Target, the large ribosomal subunit protein uL22 from unclassified Spirochaetota: MVARAEAKYVRISGRKVNKYGRAVKHLPYKEAKAALNLVTAHGARTLYKVMQSAVSNLMAKSKNIDEDTIKVDSVRVNEGPTLKRWRPRARGRADRIRKRTCHIEVIVSGEEIKK

Starting nanobody, numbered sequentially from its first residue: QVQLVESGGGLVQAGGSLRLSCAVSGRTSGLRFVGWFRQAPGKEREFVAGILPLIDAPYVADSAKGRFTISRDNAKNSVYLQMDSLKPEDTALYYCAAILRSRYVYIYKASSYDYWGQGTQVTVSS

Here is the predicted structure of the unmutated complex.
């Protein structure tokens, strides 16, 4: 049984999120969840939320998913548009700032309980 | 090829502390996980603690929680196991092990680990 979740236009650098994705890819869900909860970085928390959504989608497909068999199959992070913003400065000046965005996809799999 | 060299073992009294070190060398790109296992005489090898080096996320077995701490020094390419409040039951041969592959990984299973050190003896006297 396989499920996915996606977050688009996340205002975080894809590089930062991809680091956490590489670390938890192919881990059991319980171990990936534990690792991402210990890291307080913004990218880790964002990935954690997308992963939880993928697991929720998996459990919506079947009421009998064995949570101990759930694994992180894929974390795909693609660069999104760069947002260009003006930051006001003192005395009427403004600086142009760039905000990177990304798109995050998590695919999980799990097995049904056999009883 | 990856090489793991453990050090820091020895004889210590119950309640004492030791710090084990695992020096990791060779082809370390793609290093997924570094773990510590121990094997007492007549027992199976068991997971003690480990770390995801990319994000420094620690894992500690229930038997060692609150007593053992794992950390990493990226500059020295070394992983440390700080063992406090040692008990005679902690007496074992301690191995450092590493996972380098991008396949599904079960960090608590010794069979998931691709490379092993020779081990360092820890003996805790009562």
């Amino acid at each position: 049984m396989v499920a996915r979740a996606e977050a688009k236009y996340v205002r975080i650098s894809g590089r930062k999120v991809n680091k956490y994705g590489r670390a938890v890819k192919h881990l059991p869900y319980k171990e990936a969840k534990a690792a991402l909860n210990l890291v307080t970085a913004h990218g880790a928390r964002t990935l954690y939320k997308v992963m939880q959504s993928a697991v929720s989608n998996l459990m919506a497909k079947s009421k009998n998913i064995d949570e101990d068999t759930i694994k992180v199959d894929s974390v795909r992070v693609n660069e999104g548009p760069t947002l260009k913003r003006w930051r006001p400065r003192a005395r009427g000046r403004a600086d142009r700032i760039r905000k990177r965005t990304c798109h995050i996809e998590v695919i999980v799999s799990g097995e049904e309980i056999k009883k | 090829q990856v090489q793991l060299v453990e050090s820091g073992g020895g004889l210590v009294q119950a309640g004492g502390s030791l710090r084990l070190s695992c020096a990791v060398s060779g082809r370390t790109s793609g290093l997924r996980f570094v773990g510590w296992f121990r094997q007492a005489p007549g027992k199976e090898r068991e997971f003690v603690a480990g770390i995801l080096p990319l994000i420094d996320a620690p894992y500690v077995a229930d038997s060692a929680k609150g007593r053992f701490t794992i950390s990493r020094d990226n500059a020295k390419n070394s992983v440390y196991l700080q063992m406090d409040s040692l008990k005679p039951e902690d007496t074992a041969l301690y191995y450092c092990a590493a996972i380098l592959r991008s396949r599904y990984v079960y960090i608590y299973k010794a069979s998931s680990y691709d490379y092993w050190g020779q081990g360092t003896q820890v003996t805790v006297s009562s």

Every structure here was computed, and every effect was inferred by comparing a prediction model's interface scores, not by measuring binding.

### Mutant 1: Arg32Thr and Ile107Phe

This mutant combined Arg32Thr in CDR1 with Ile107Phe in CDR3, and it was a far poorer predicted binder than the starting design, which remained the parent. In the parent, the Arg32 side chain hydrogen-bonded to the backbone of the target's Lys25, and Ile107 packed against the target's Glu31. The mutant's modelled placement was too uncertain to show what replaced these contacts. Threonine is shorter than arginine and uncharged, so it may not have replaced the Lys25 bond, but the two edits were not separated.

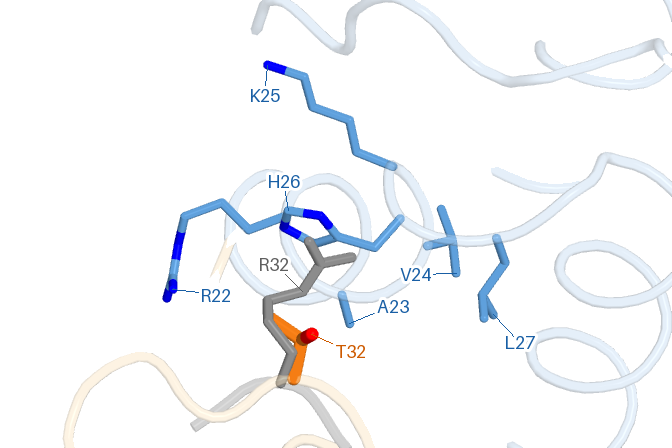
Close-up of Arg32Thr, with the old side chain in gray, the new one in orange, and target residues Arg22 to Leu27 in blue. Each close-up shows one of several predicted models, with close polar atoms joined by dashes; the text follows the consensus of the predictions, so the two can differ.

### Mutant 2: Ala57Val

Ala57Val, in CDR2, was predicted to improve binding, and Val57 was carried forward into the new parent. Position 57 packed on the target's helical Ala35 both before and after the edit. Valine is somewhat larger than alanine and equally nonpolar, which probably gave the target's small alanine better cover. The neighboring binder residue Pro58 lost its packing on the target's Leu38, a loss that evidently did not outweigh the gain.

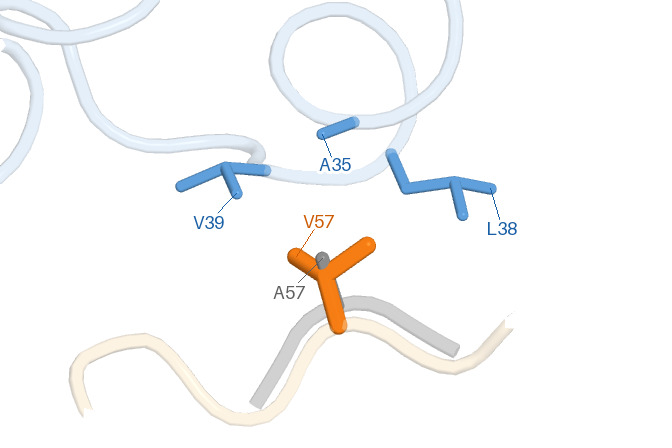
Close-up of Ala57Val beside target residues Ala35, Leu38 and Val39.

### Mutant 3: Tyr104His

With Tyr104His in CDR3, predicted binding was far weaker, and the parent was kept. Tyr104 had packed on Lys71, in a strand of the target. No reliable position could be assigned to His104, so the contacts do not explain the size of the drop. Histidine is also aromatic and polar, but its ring is smaller, and it may have covered the long lysine side chain less well in this setting.

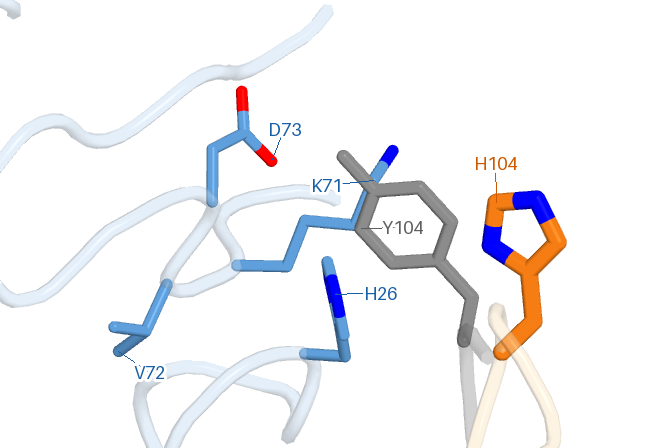
Close-up of Tyr104His near target residues His26, Lys71, Val72 and Asp73.

### Mutant 4: Arg32Trp, Val57Met and Tyr104Asn

Three edits were made together: Arg32Trp in CDR1, Val57Met in CDR2 and Tyr104Asn in CDR3. The mutant was predicted to impair binding severely, and the parent stood. The parent's Arg32 bonded to the backbone of the target's Lys25, Val57 packed on its Ala35, and Tyr104 packed on its Lys71. None of the replacements could be placed with confidence. Tryptophan lacks arginine's charge and asparagine lacks tyrosine's ring, so two contacts may have suffered, though the share of each edit is unknown.

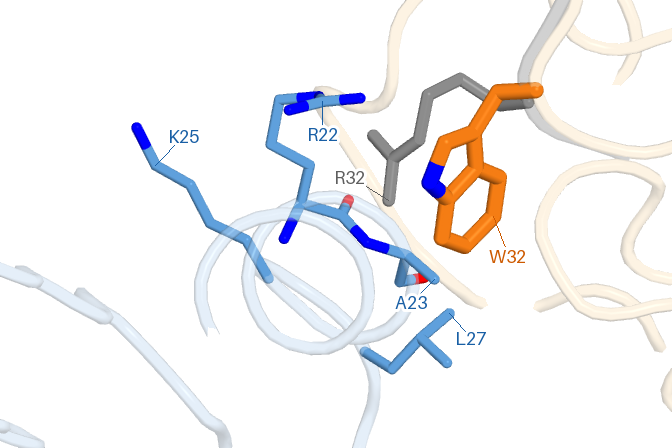
Close-up of Arg32Trp, laid onto the parent's pose, with target residues Arg22, Ala23, Lys25 and Leu27.

### Mutant 5: Tyr106His

Tyr106His, in CDR3, was probably a poorer predicted binder, although the difference was not certain, and the parent was retained. Tyr106 had packed on Pro28, in a loop of the target, whereas His106 held no lasting contact with the target. Histidine's smaller, more polar ring may have suited the nonpolar proline less well in this parent.

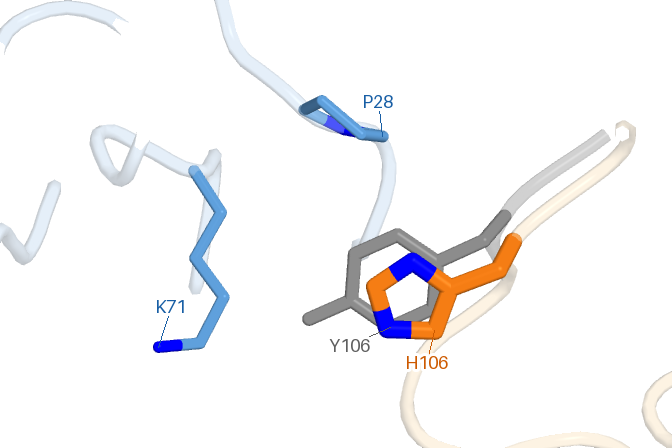
Close-up of Tyr106His near target residues Pro28 and Lys71.

### Mutant 6: Arg32Lys and Tyr108Arg

Here Arg32Lys in CDR1 was paired with Tyr108Arg in CDR3. The mutant was predicted to stabilize the complex, and both edits passed into the new parent. Arg32 had bonded to the backbone of the target's Lys25 alone; Lys32 bonded to the backbones of the target's Arg22, Ala23 and Lys25. At position 108, tyrosine's packing on the target's Glu31 gave way to a salt bridge from arginine. Pairing opposite charges plausibly helped, as did the added backbone bonds, but the edits were not tested apart.

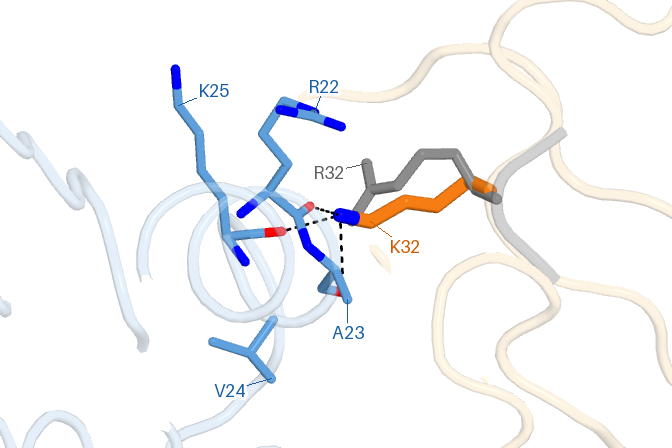
Close-up of Arg32Lys with target residues Arg22, Ala23, Val24 and Lys25.

### Mutant 7: Tyr104His, with Lys32 and Arg108 in place

Tyr104His was made again, now on the parent carrying Lys32 and Arg108. Predicted binding was again far weaker, so Tyr104 was kept. As before, the tyrosine had packed on the target's Lys71, and the histidine could not be placed reliably. The new residues at 32 and 108 had not made the edit tolerable, and the contacts again leave the reason open.

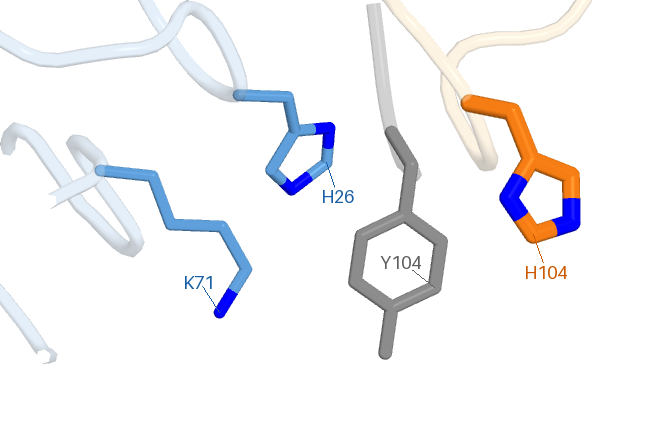
Close-up of Tyr104His, laid onto the parent's pose, with target residues His26 and Lys71.

### Mutant 8: Ile107Leu

Ile107Leu, in CDR3, was predicted to impair binding, and the parent did not change. Yet Leu107 packed on the target's Leu27 as well as its Glu31, where Ile107 had packed on Glu31 only. The binder's Tyr104 also gained packing on the target's His26 and Asp73 and a hydrogen bond to Asp73. Against this, the binder's Val105 lost its packing on the target's His26 and Leu27. That loss may have mattered, but the contact changes alone do not account for the result.

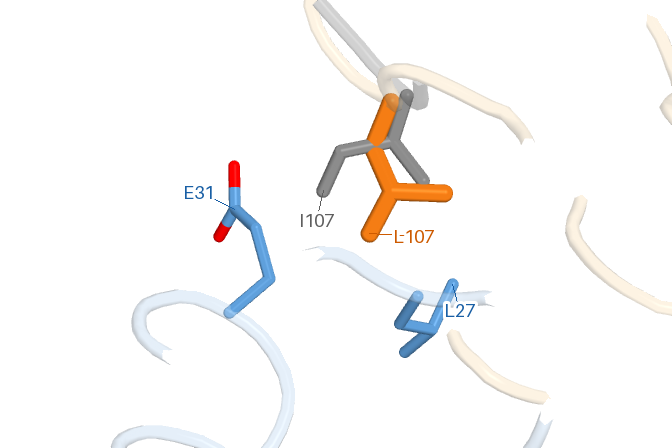
Close-up of Ile107Leu with target residues Leu27 and Glu31.

### Mutant 9: Leu54Gln and Tyr104Asp

This mutant joined Leu54Gln in CDR2 to Tyr104Asp in CDR3. It was a far poorer predicted binder, and the parent was left as it was. Leu54 had packed on the target's helical Lys19, Arg22 and Ala23, and Tyr104 on its Lys71; neither new side chain could be located with confidence. Glutamine is polar where leucine is greasy, which may have weakened the packing on the helix, but the effect cannot be divided between the edits.

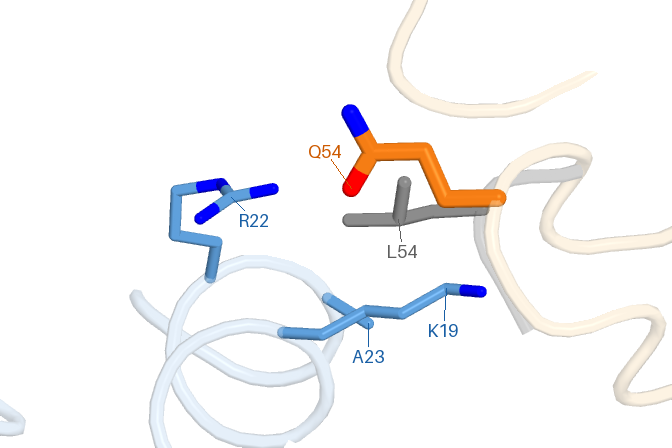
Close-up of Leu54Gln, laid onto the parent's pose, with target residues Lys19, Arg22 and Ala23.

### Mutant 10: Leu54His, Pro58Ile and Tyr106Val

Leu54His and Pro58Ile, both in CDR2, were combined with Tyr106Val in CDR3, and the complex was predicted to be strongly destabilized. The parent was unchanged. In it, Leu54 packed on the target's Lys19, Arg22 and Ala23, Tyr106 packed on its Pro28, and Pro58 made only marginal contact with its Leu38. The new side chains had no dependable positions. Replacing leucine with the more polar histidine may have contributed, but no single edit can be blamed.

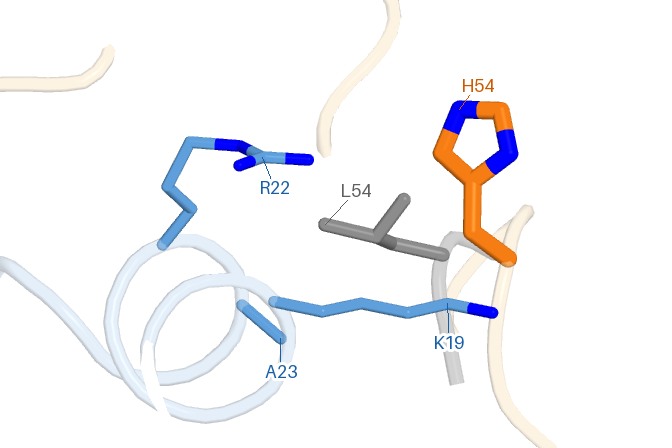
Close-up of Leu54His, laid onto the parent's pose, with target residues Lys19, Arg22 and Ala23.

### Mutant 11: Leu54Pro

Leu54Pro tested position 54 by itself, and predicted binding was far weaker; Leu54 was kept. Pro54 still packed on the target's Lys19 but lost Arg22 and Ala23. The binder's Leu52 picked up packing on that Ala23, which did not make up for the change. Proline's smaller side chain probably could not cover as much of the helix as leucine did.

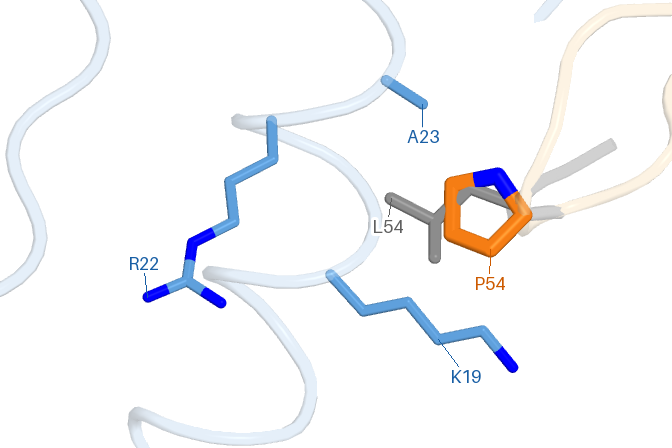
Close-up of Leu54Pro with target residues Lys19, Arg22 and Ala23.

### Mutant 12: Arg101Tyr, Ser102Gly and Ile107Leu

Three CDR3 edits, Arg101Tyr, Ser102Gly and Ile107Leu, were made at once. The mutant was a better predicted binder, and all three entered the new parent. Arg101 had held no lasting contact, while Tyr101 packed on the target's Arg22. Ser102 lost its backbone hydrogen bond to the target's His26, leaving Gly102 with only a marginal touch. Leu107 packed on the target's Leu27 and Glu31 and added a backbone hydrogen bond to Glu31. Elsewhere in the binder, Lys32 gained packing on the target's Leu27, and Tyr104 gained packing on His26 and a hydrogen bond to Asp73. Leu52 and Val105 lost some packing. Since Ile107Leu alone had been predicted to impair binding, its benefit here presumably depended on one or both of its companions.

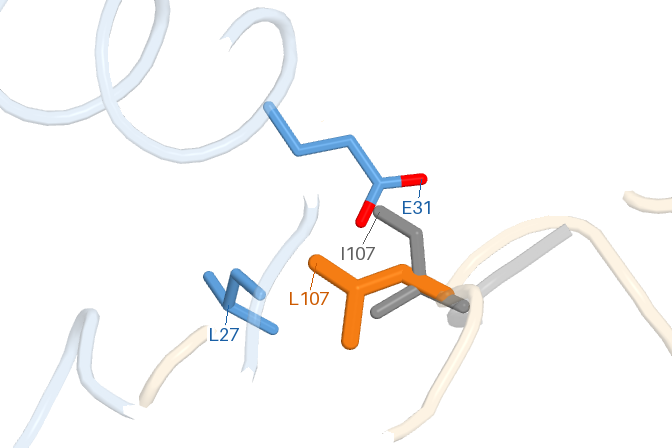
Close-up of Ile107Leu with target residues Leu27 and Glu31.

### Mutant 13: Tyr104His, Arg108Tyr and Ser112Asp

Tyr104His, Arg108Tyr and Ser112Asp, all in CDR3, left predicted binding about the same, and the parent was retained. His104 kept every contact of Tyr104: packing on the target's His26, Lys71 and Asp73, and a hydrogen bond to Asp73. Position 108 only grazed the target's Glu31 with either residue, and position 112 had no lasting contact. The preserved contacts fit the neutral result, and histidine, being aromatic and polar, could plausibly stand in for tyrosine in this reshaped loop.

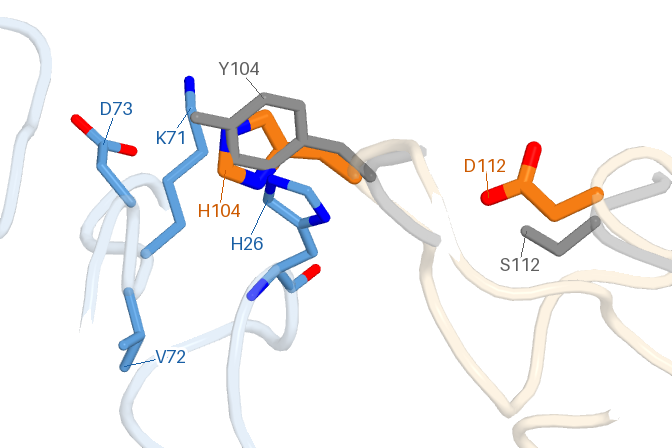
Close-up of Tyr104His and Ser112Asp with target residues His26, Lys71, Val72 and Asp73.

### Mutant 14: Gly102Ser

Gly102Ser reversed one of the parent's CDR3 edits in isolation. It was predicted to impair binding severely, and Gly102 stayed. Ser102 gained a hydrogen bond to the target's His26, and the binder's Arg108 regained its salt bridge with the target's Glu31. In exchange, Tyr101 lost its packing on the target's Arg22, and Leu107 lost its backbone bond to Glu31. Even serine's small side chain may have been too much for this spot in the new loop.

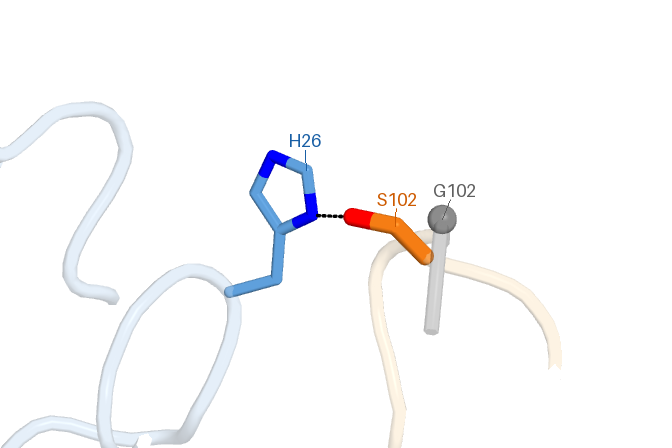
Close-up of Gly102Ser with target residue His26.

### Mutant 15: Tyr104His and Tyr106His

Tyr104His and Tyr106His together, both in CDR3, produced no clear change in predicted binding, so the parent remained. His104 preserved the contacts with the target's His26, Lys71 and Asp73 and added a hydrogen bond to the backbone of His26. His106 still packed on the target's Pro28, as Tyr106 had. With the aromatic contacts retained, a neutral outcome is unsurprising.

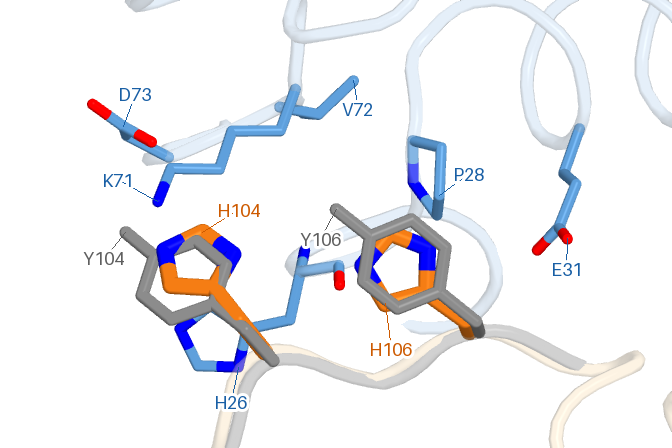
Close-up of Tyr104His and Tyr106His with target residues His26, Pro28, Glu31, Lys71, Val72 and Asp73.

### Mutant 16: Leu54Phe, Tyr104Asp and Tyr106Thr

Leu54Phe in CDR2 was joined by Tyr104Asp and Tyr106Thr in CDR3. Predicted binding was far weaker, and the parent was kept. Its Leu54 packed on the target's Lys19, Arg22 and Ala23, Tyr104 contacted His26, Lys71 and Asp73, and Tyr106 packed on Pro28. The replacements could not be placed reliably. Aspartate would bring a negative charge close to the target's Asp73, a likely source of repulsion, but the other two edits may have done as much harm.

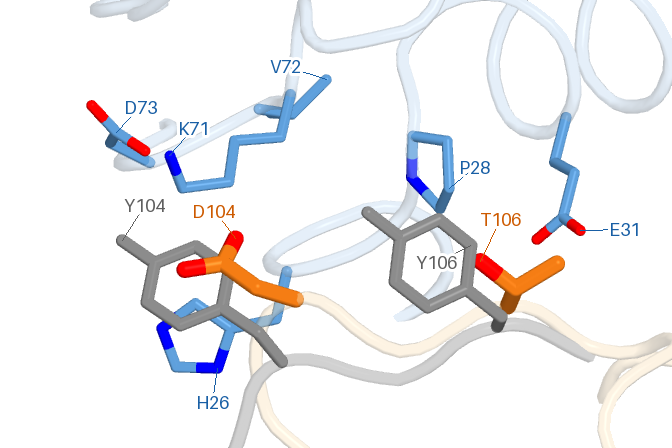
Close-up of Tyr104Asp and Tyr106Thr, laid onto the parent's pose, with target residues His26, Pro28, Glu31, Lys71, Val72 and Asp73.

### Mutant 17: Val57Trp and Tyr106His

Val57Trp in CDR2 accompanied Tyr106His in CDR3, and the mutant was predicted to destabilize the complex strongly. The parent stood. Trp57 packed on the target's Tyr20, Ala35, Leu36, Val39 and Ala44, far more than Val57, which had touched only Ala35. His106 kept its packing on Pro28. However, the binder's Tyr59 lost its hydrogen bond to the backbone of the target's Glu31, Tyr101 its packing on Arg22, and Tyr104 its packing on Asp73. Tryptophan's bulk may have disturbed these neighbors.

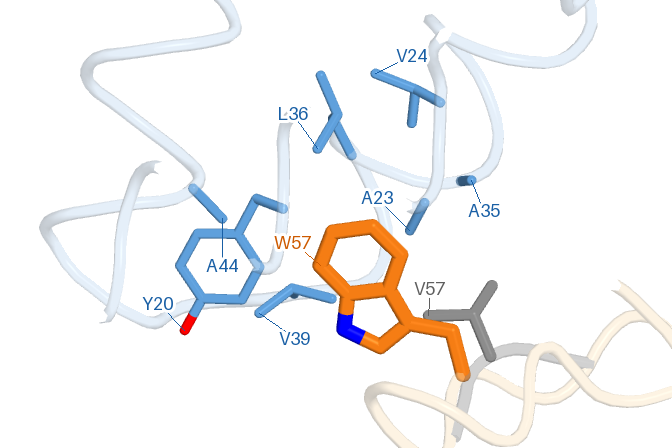
Close-up of Val57Trp with target residues Tyr20, Ala23, Val24, Ala35, Leu36, Val39 and Ala44.

### The final design and what the target favors

The best predicted binder overall was mutant 12, which carried Arg32Lys, Ala57Val, Arg101Tyr, Ser102Gly, Ile107Leu and Tyr108Arg and was predicted to bind far better than the starting design: QVQLVESGGGLVQAGGSLRLSCAVSGRTSGLKFVGWFRQAPGKEREFVAGILPLIDVPYVADSAKGRFTISRDNAKNSVYLQMDSLKPEDTALYYCAAILYGRYVYLRKASSYDYWGQGTQVTVSS

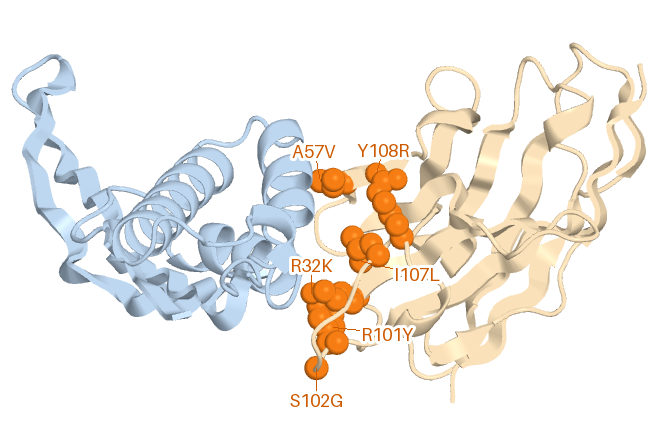
The whole final complex, with the target in pale blue, the binder in pale orange, and the side chains that differ from the start as orange spheres.

The predictions favor a nonpolar CDR2 surface against the target's helices. Leu54 covered Lys19, Arg22 and Ala23, and proline there was costly by itself; glutamine, histidine and phenylalanine failed only in company. Position 57 favored valine over alanine, while methionine and tryptophan appeared only in failed combinations. Ile55 and Tyr59, never edited, also contacted the helices.

In CDR1, a long, positively charged side chain at position 32 suited the exposed backbone around the target's Lys25, with lysine favored over arginine only alongside Tyr108Arg. In CDR3, an aromatic residue was favored at 104, facing His26, Lys71 and Asp73, and at 106, against Pro28. Histidine at 104 was tolerated only in the later loop; at 106 it was probably harmful at first and neutral later beside His104. Asparagine or aspartate at 104 is best avoided, though neither was tested alone.

Glycine at 102 was strongly favored once Tyr101 and Leu107 were present. Leucine at 107 was favored in that setting but not by itself, so these three positions are best designed together. More contact was not reliably better: the predictions favored side chains that fitted without disturbing their neighbors.